# Tuning a nanobody against a protein adenylyltransferase

The target is a protein adenylyltransferase, or possibly one domain of it, with this sequence: MKTLSEIHSILSTYKEELRKRYKVKDIGIFGSYVRGEEEEKSDLDILVDFEKDAEIGLLEFVNMENYLSDLLGIKVDLVEKPVLKPRIGRNILKEVIYL

The binder is a nanobody, which starts as: QVQLQESGGGLVQPGGSLRLSCSASGSIYFIPYMGWYRQALGKQRELVANIAAYGYARYIDSVKGRFTISRDNAKNMVYLQMNSLKPEDTAVYFCNAKVLLEGRGPSLYDYWGQGTQVTVSS

A model of the two together, with the target as the first chain:
């Protein structure tokens, strides 16, 4: 099972590719891995924000999620920052670790 | 715990219409995404349409213009209106939700319905 530090290192290495391929502006980790509550089958929760002019279709979004899952060997759950209203996303934003 | 319940599947002739519904119930704080997947016999499950809580719907190209996804956030319901149905749309359709649960730190959990069969007779 990969640690938060290992996950952070891998994602940081691929940050430029994510920007080029998927137009990712900001990307961060939240959830059980950040809180040290992860279990063997825990998903990795990732908060993503795309570049202002990006038009990310359904296939691209799913491909990115699958790409990250394959890269890390952990099921990745993506959520886009704008989908979370400020009140609802407040607890995520308090703990998120940006790359 | 969260449960998803689908309804609305059935047998229809090519060119016909069906409307799928799915309700989510349980210890739900917020549902960022709800969506519909389908699995044809002998094939892998594929995402069909996805809708965010505040914003936009996305579709695979093969259903654009024919299918419309919508949701009722107050009732935690998602719908898939399927028009101009074709034999290739024949599949088991599954409701999916990515959920933030009440009473815990923020983490996303995927929940799935049992599936509802859609058959478009050739």
């Amino acid at each position: 099972m990969k640690t938060l530090s290992e996950i952070h290192s891998i994602l940081s290495t691929y940050k430029e590719e994510l920007r080029k391929r998927y137009k990712v502006k900001d990307i961060g980790i939240f959830g059980s891995y950040v809180r040290g509550e992860e279990e063997e089958k825990s998903d990795l929760d990732i908060l993503v924000d795309f570049e202002k002019d990006a038009e990310i279709g359904l296939l691209e979004f799913v491909n990115m999620e699958n790409y990250l899952s394959d890269l890390l060997g952990i099921k990745v759950d993506l959520v886009e920052k704008p989908v979370l209203k400020p009140r609802i996303g407040r607890n995520i934003l308090k703990e998120v670790i940006y790359l | 715990q969260v449960q998803l319940q689908e309804s609305g599947g059935g047998l229809v002739q090519p060119g016909g219409s069906l409307r799928l519904s799915c309700s989510a119930s349980g210890s739900i704080y917020f549902i960022p995404y709800m969506g519909w997947y389908r699995q044809a016999l002998g094939k892998q499950r594929e995402l069909v349409a996805n809708i965010a809580a505040y914003g936009y719907a996305r579709y695979i190209d093969s259903v654009k213009g024919r299918f419309t996804i919508s949701r009722d956030n107050a009732k935690n319901m998602v719908y898939l209106q399927m028009n101009s149905l074709k034999p290739e749309d024949t599949a088991v359709y599954f409701c999916n939700a990515k959920v933030l649960l009440e009473g815990r730190g923020p983490s996303l959990y995927d929940y799935w319905g049992q599936g509802t069969q859609v058959t478009v007779s050739s």

The site spans helices, strands and loops of the target. It combines nonpolar side chains (F30, L58, V79, V83, L84, I88, I92) with acidic ones (D45, E65, D77, E80) and basic ones (R35, K75, K85). Numbering is sequential along each chain and follows no antibody scheme.

Structures and outcomes alike are computed, not measured, with each effect drawn from a comparison of predicted interfaces. Every trial makes substitutions in the baseline, the best nanobody so far.

Trial 1. G105S+P106Y alters CDR3, where G105 grazes the target's R35, and P106 hydrogen-bonds to R35 through its backbone while resting against N91, I92 and E95. Against the baseline, predicted binding is weaker. Y106 keeps those neighbours and hydrogen-bonds to the target's N91, but the backbone bond to R35 goes, as do the nanobody's P32 and A52 contacts with V79 and V83. The glycine-proline pair may set a useful loop shape.

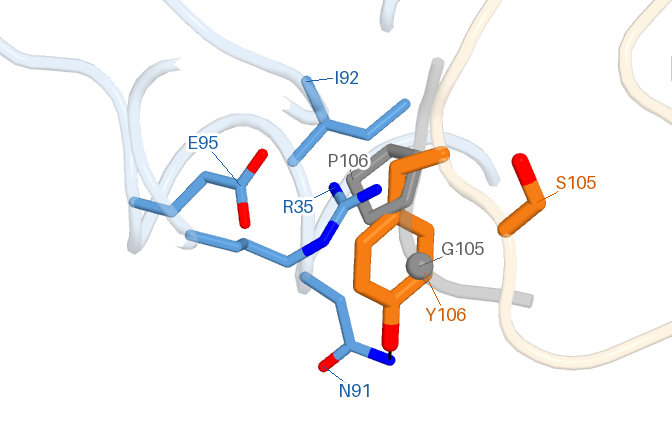
G105S+P106Y beside the target's R35, N91, I92 and E95, with old side chains gray, new ones orange and target residues blue. Throughout, dashed lines are the polar contacts of just the one model drawn; the discussion ignores those that don't recur across predictions.

Trial 2. R58G+G105L changes that same glycine and CDR2's R58, which forms a salt bridge with the target's E80, hydrogen-bonds to the I56 backbone and lies along G57 and L58. The variant shows a predicted loss in affinity. G58 hardly reaches the target, while L105 leans on its R35. Losing the arginine's contacts is a plausible cost, though this pair cannot separate it from the leucine's effect.

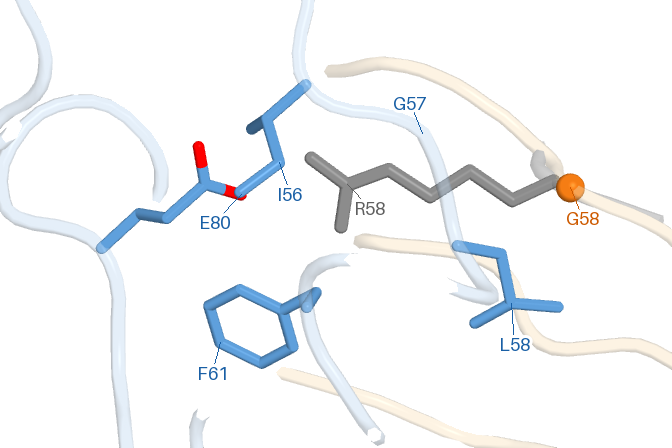
R58G with the target's I56, G57, L58 and E80.

Trial 3. Y33R+A53S involves CDR1's Y33, which sits against the target's V79 and V83 and hydrogen-bonds to both the side chain and backbone of E80, and CDR2's A53, which only brushes V83. With these installed, the nanobody is predicted to be a far inferior binder. No reliable bound arrangement emerges. Arginine could in principle pair with E80, but probably cannot replace a flat ring against the valines, and the serine's share is unknown.

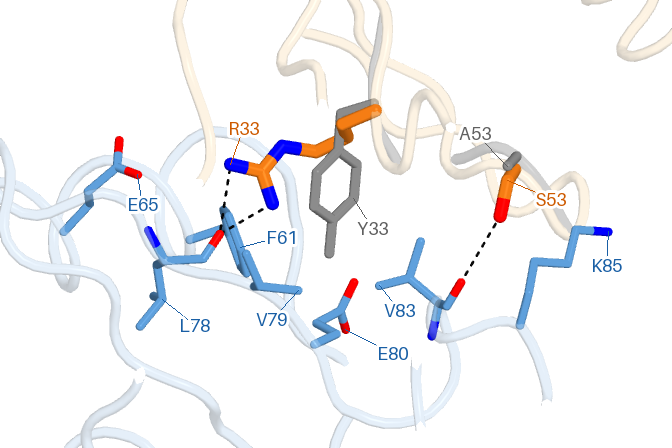
Y33R+A53S near the target's V79, E80 and V83.

Trial 4. A52F+S107D replaces CDR2's A52, nestled against the target's V83, and CDR3's S107, which hydrogen-bonds to R35 and the S32 backbone. For this pair, computed binding is much lower. The complex is too uncertain to read contacts from. Phenylalanine may be too big for the alanine's space, or aspartate may be repelled by the target's nearby D45.

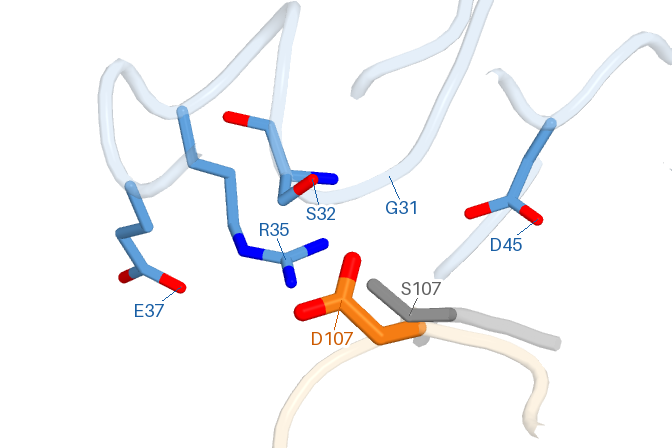
S107D, laid onto the earlier design's pose, near the target's S32, R35 and D45.

Trial 5. P32E swaps out a CDR1 proline that touches the target's V79. Relative to the baseline, it makes the predicted interaction much weaker. The nanobody has no dependable placement. The likely trouble is that a polar, flexible side chain gives up both the nonpolar contact and proline's hold on the loop.

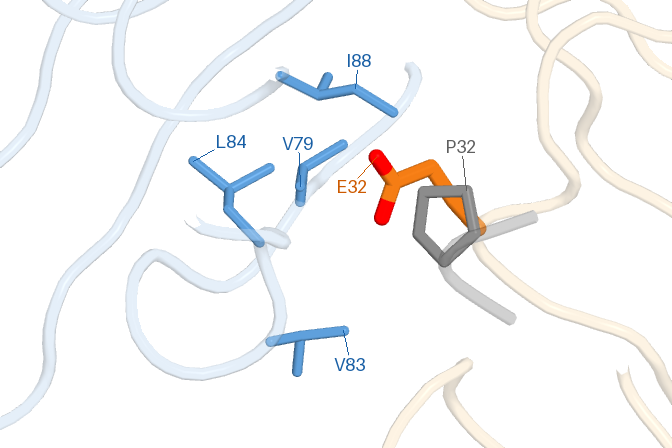
P32E among the target's V79, V83, L84 and I88.

Trial 6. G105L now comes alone, at the CDR3 glycine that skims the target's R35. It is predicted to be detrimental to binding. L105 gains contact with R35, but the neighbouring P106 loses the target's E95, suggesting that a side chain here shifts the loop. Since leucine alone is costly, trial 2's loss cannot be pinned on R58G.

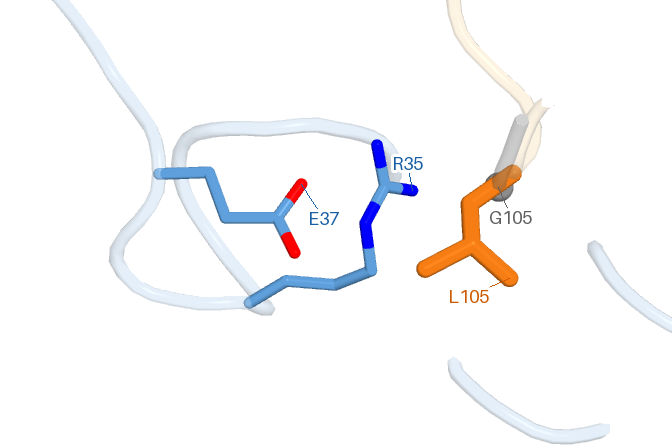
G105L beside the target's R35 and E37.

Trial 7. G105E puts an acid at the same position, close to the target's basic R35. Compared with the baseline, modelled binding is weaker. E105 lies against R35 without forming a salt bridge. Again P106 parts from the target's E95, and Y54 also leaves I88. Similar results from a nonpolar and a charged side chain suggest that the loop needs glycine's small size or backbone freedom.

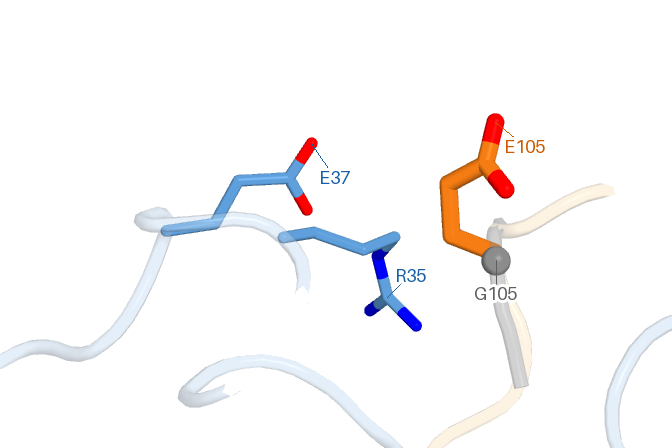
G105E beside the target's R35 and E37.

Trial 8. P32N+Y59H changes the proline on the target's V79 and a CDR2 tyrosine at the fringe of L58. This variant shows a large predicted loss in affinity. It yields no trustworthy complex. Y59H is not tested separately, but the result fits trial 5 and hints that losing the nonpolar proline matters even when no charge is added.

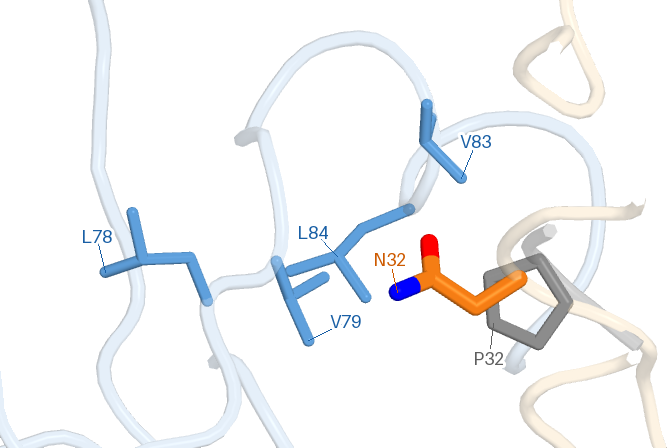
P32N near the target's V79, V83 and L84.

Trial 9. Y33H+L100W exchanges the tyrosine that engages the target's V79, E80 and V83, along with CDR3's L100, which just reaches I92. With both in place, the nanobody is expected to be a much poorer binder. Its position on the target is unresolved. Histidine keeps a ring but lacks tyrosine's reach and hydroxyl, and tryptophan may crowd the interface, so either could be responsible.

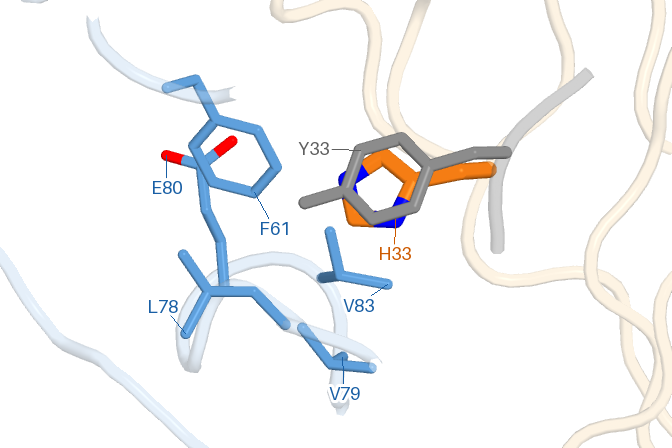
Y33H with the target's F61, V79, E80 and V83.

Trial 10. Y54N replaces a CDR2 tyrosine lying against the target's K85 and I88. For Y54N, predicted binding is higher, and it becomes the baseline. N54 touches the target's V83 instead, while the nanobody's Y29 now meets I88. Removing the bulky ring may let CDR1 settle against that helix, although the same Y29 contact appeared in trials 2 and 6, so it cannot be the whole explanation.

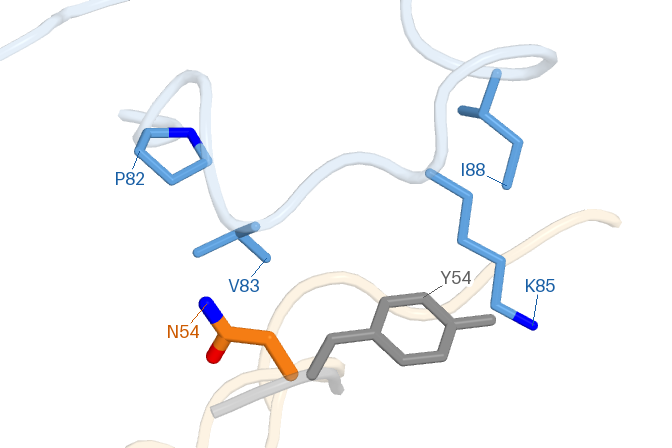
Y54N near the target's V83, K85 and I88.

Trial 11. G105Y+L108R changes the glycine beside the target's R35 and CDR3's L108, which fits against F30, D45, D77 and V79 and hydrogen-bonds to D45 through its backbone. Relative to the baseline, the pair makes the modelled interaction far weaker. R108 forms a salt bridge with D45 but gives up the leucine's other contacts, and Y105 finds no stable partner. The nanobody's P106 and S107 also lose hydrogen bonds to R35 and S32. A charge pair apparently cannot make up for a disturbed CDR3.

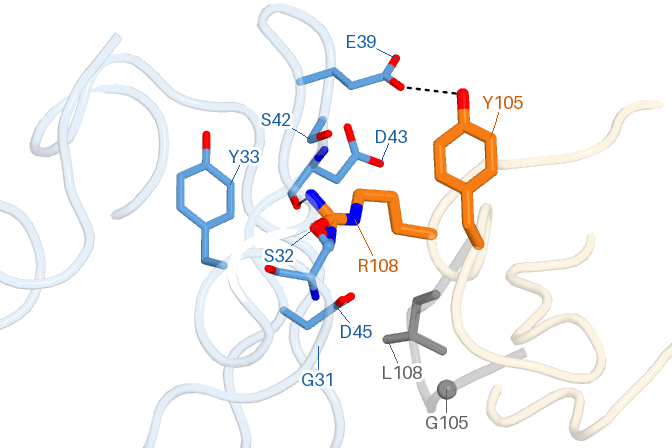
G105Y+L108R near the target's S32, D43 and D45.

Trial 12. Y33D alone replaces the tyrosine that covers the target's V79 and V83 and hydrogen-bonds to E80. It is predicted to be highly detrimental to binding. No credible docking remains. Aspartate brings an acid toward E80, but the variants with arginine and histidine fared badly too, so the shared cause is probably the loss of tyrosine's ring and hydroxyl.

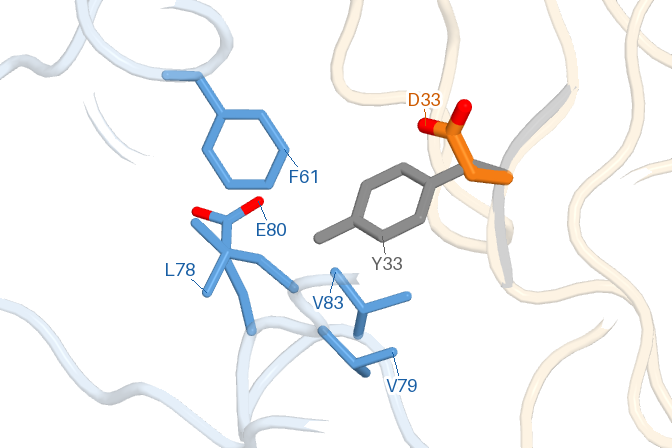
Y33D, laid onto the earlier design's pose, near the target's V79, E80 and V83.

Trial 13. F30N+L108G replaces the nanobody's F30, a CDR1 residue against the target's L84 and I88, and L108, which contacts the target's F30, D45, D77 and V79. Against the baseline, predicted binding is much weaker. N30 holds only I88, and G108 keeps only the backbone bond to D45. A new salt bridge from the nanobody's R104 to E37 does not compensate. Both substitutions strip away nonpolar surface, which likely explains the drop.

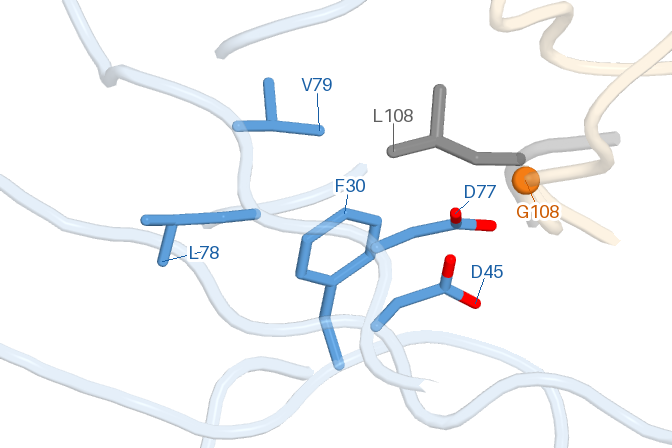
L108G with the target's F30, D45, D77 and V79.

Trial 14. Y29W+F30M changes adjacent CDR1 residues, Y29 touching the target's I88 and the nanobody's F30 touching L84 and I88. The variant shows a predicted gain in affinity and is carried forward. W29 extends to the target's N91, and M30 adds K85 while keeping L84 and I88. In CDR3, K98 gains a hydrogen bond to the L78 backbone, though S107 loses its bond to S32. A broader ring and a flexible nonpolar chain may fit this surface better, but neither can be credited alone.

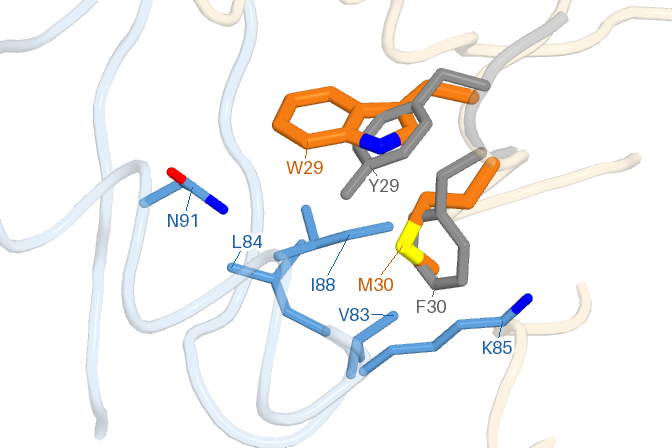
Y29W+F30M against the target's L84, K85, I88 and N91.

Trial 15. L100Y replaces the CDR3 leucine that now rests on the target's I92. With tyrosine installed, the nanobody is predicted to be a far worse binder. Y100 meets I88 instead, and CDR1's M30, P32 and Y33 lose contact with the target's I88, V79 and F61, respectively. The ring seems to compete with CDR1 for space, which would also fit the tryptophan variant in trial 9.

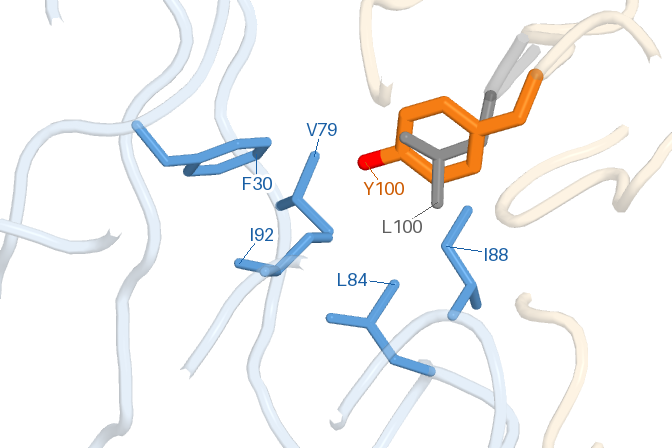
L100Y among the target's V79, L84, I88 and I92.

Trial 16. A53R+K98R changes the alanine at the edge of the target's V83 and CDR3's K98, which forms a salt bridge with E65, touches D77 and hydrogen-bonds to the L78 backbone. For this pair, predicted binding is higher, making it the new baseline. R53 lies along V83 and K85 and hydrogen-bonds to the backbone of V83 and L84, while N54 loses its V83 contact. R98 keeps the lysine's contacts and also bridges to D77, despite approaching the target's positive K75. Arginine's reach and broad hydrogen-bonding tip may help at either position.

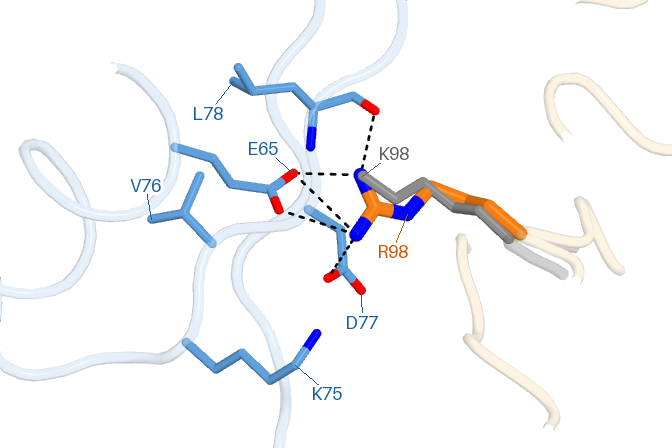
K98R with the target's E65, K75, D77 and L78.

Trial 17. R98L+S107K replaces the arginine paired with the target's E65 and D77 and the serine hydrogen-bonded to R35. Relative to the baseline, it makes the predicted interaction weaker. L98 retains only a contact with D77. K107 trades R35 for a salt bridge with D45, contact with S32 and a hydrogen bond to the D43 backbone, while G105 loses its backbone bond to R35. The new charge pair probably does not repay the polar contacts given up.

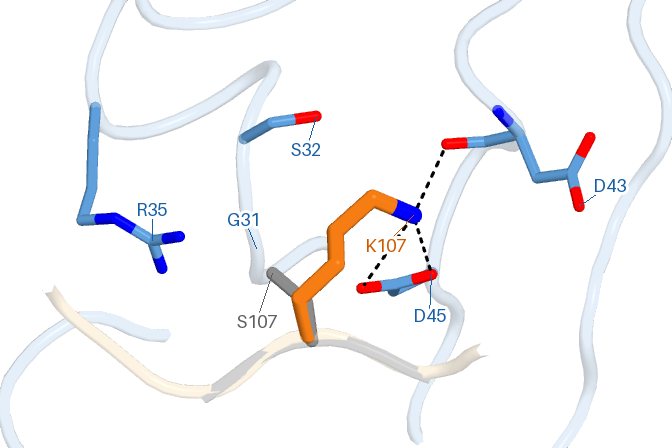
S107K near the target's S32, R35, D43 and D45.

The best design comes from trial 16 and carries Y29W+F30M+A53R+Y54N+K98R. It has a confidently modelled interface and is predicted to bind far better than the starting nanobody. Its sequence is: QVQLQESGGGLVQPGGSLRLSCSASGSIWMIPYMGWYRQALGKQRELVANIARNGYARYIDSVKGRFTISRDNAKNMVYLQMNSLKPEDTAVYFCNARVLLEGRGPSLYDYWGQGTQVTVSS

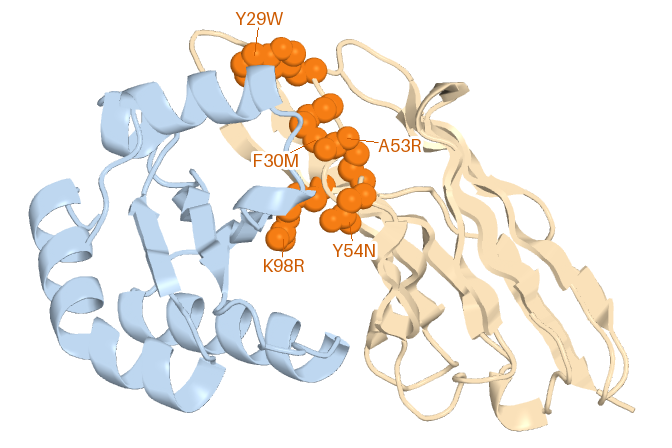
The final complex, with the target pale blue, the nanobody pale orange and the side chains that differ from the start shown as orange spheres.

So what does this target want? The predictions favor a CDR1 with P32 and Y33 covering the target's V79, V83 and E80, and large, mostly nonpolar residues such as W29 and M30 along L84, I88 and N91. In CDR2, they favor a smaller residue such as asparagine at 54. The best design also keeps a compact A52 against the target's V83 and R58 paired with E80, and adds R53 to reach exposed target backbone, though none of these is tested alone.

In CDR3, the predictions favor a positive residue at 98 for the target's E65 and D77, leucine at 100 beside I92, and leucine at 108 against the target's F30 and V79. G105, P106 and S107 appear best left intact around R35. The changes to avoid are polar replacements for P32, loss of Y33, an aromatic ring at 100, a side chain at 105, and new salt bridges that come at the expense of existing packing and hydrogen bonds.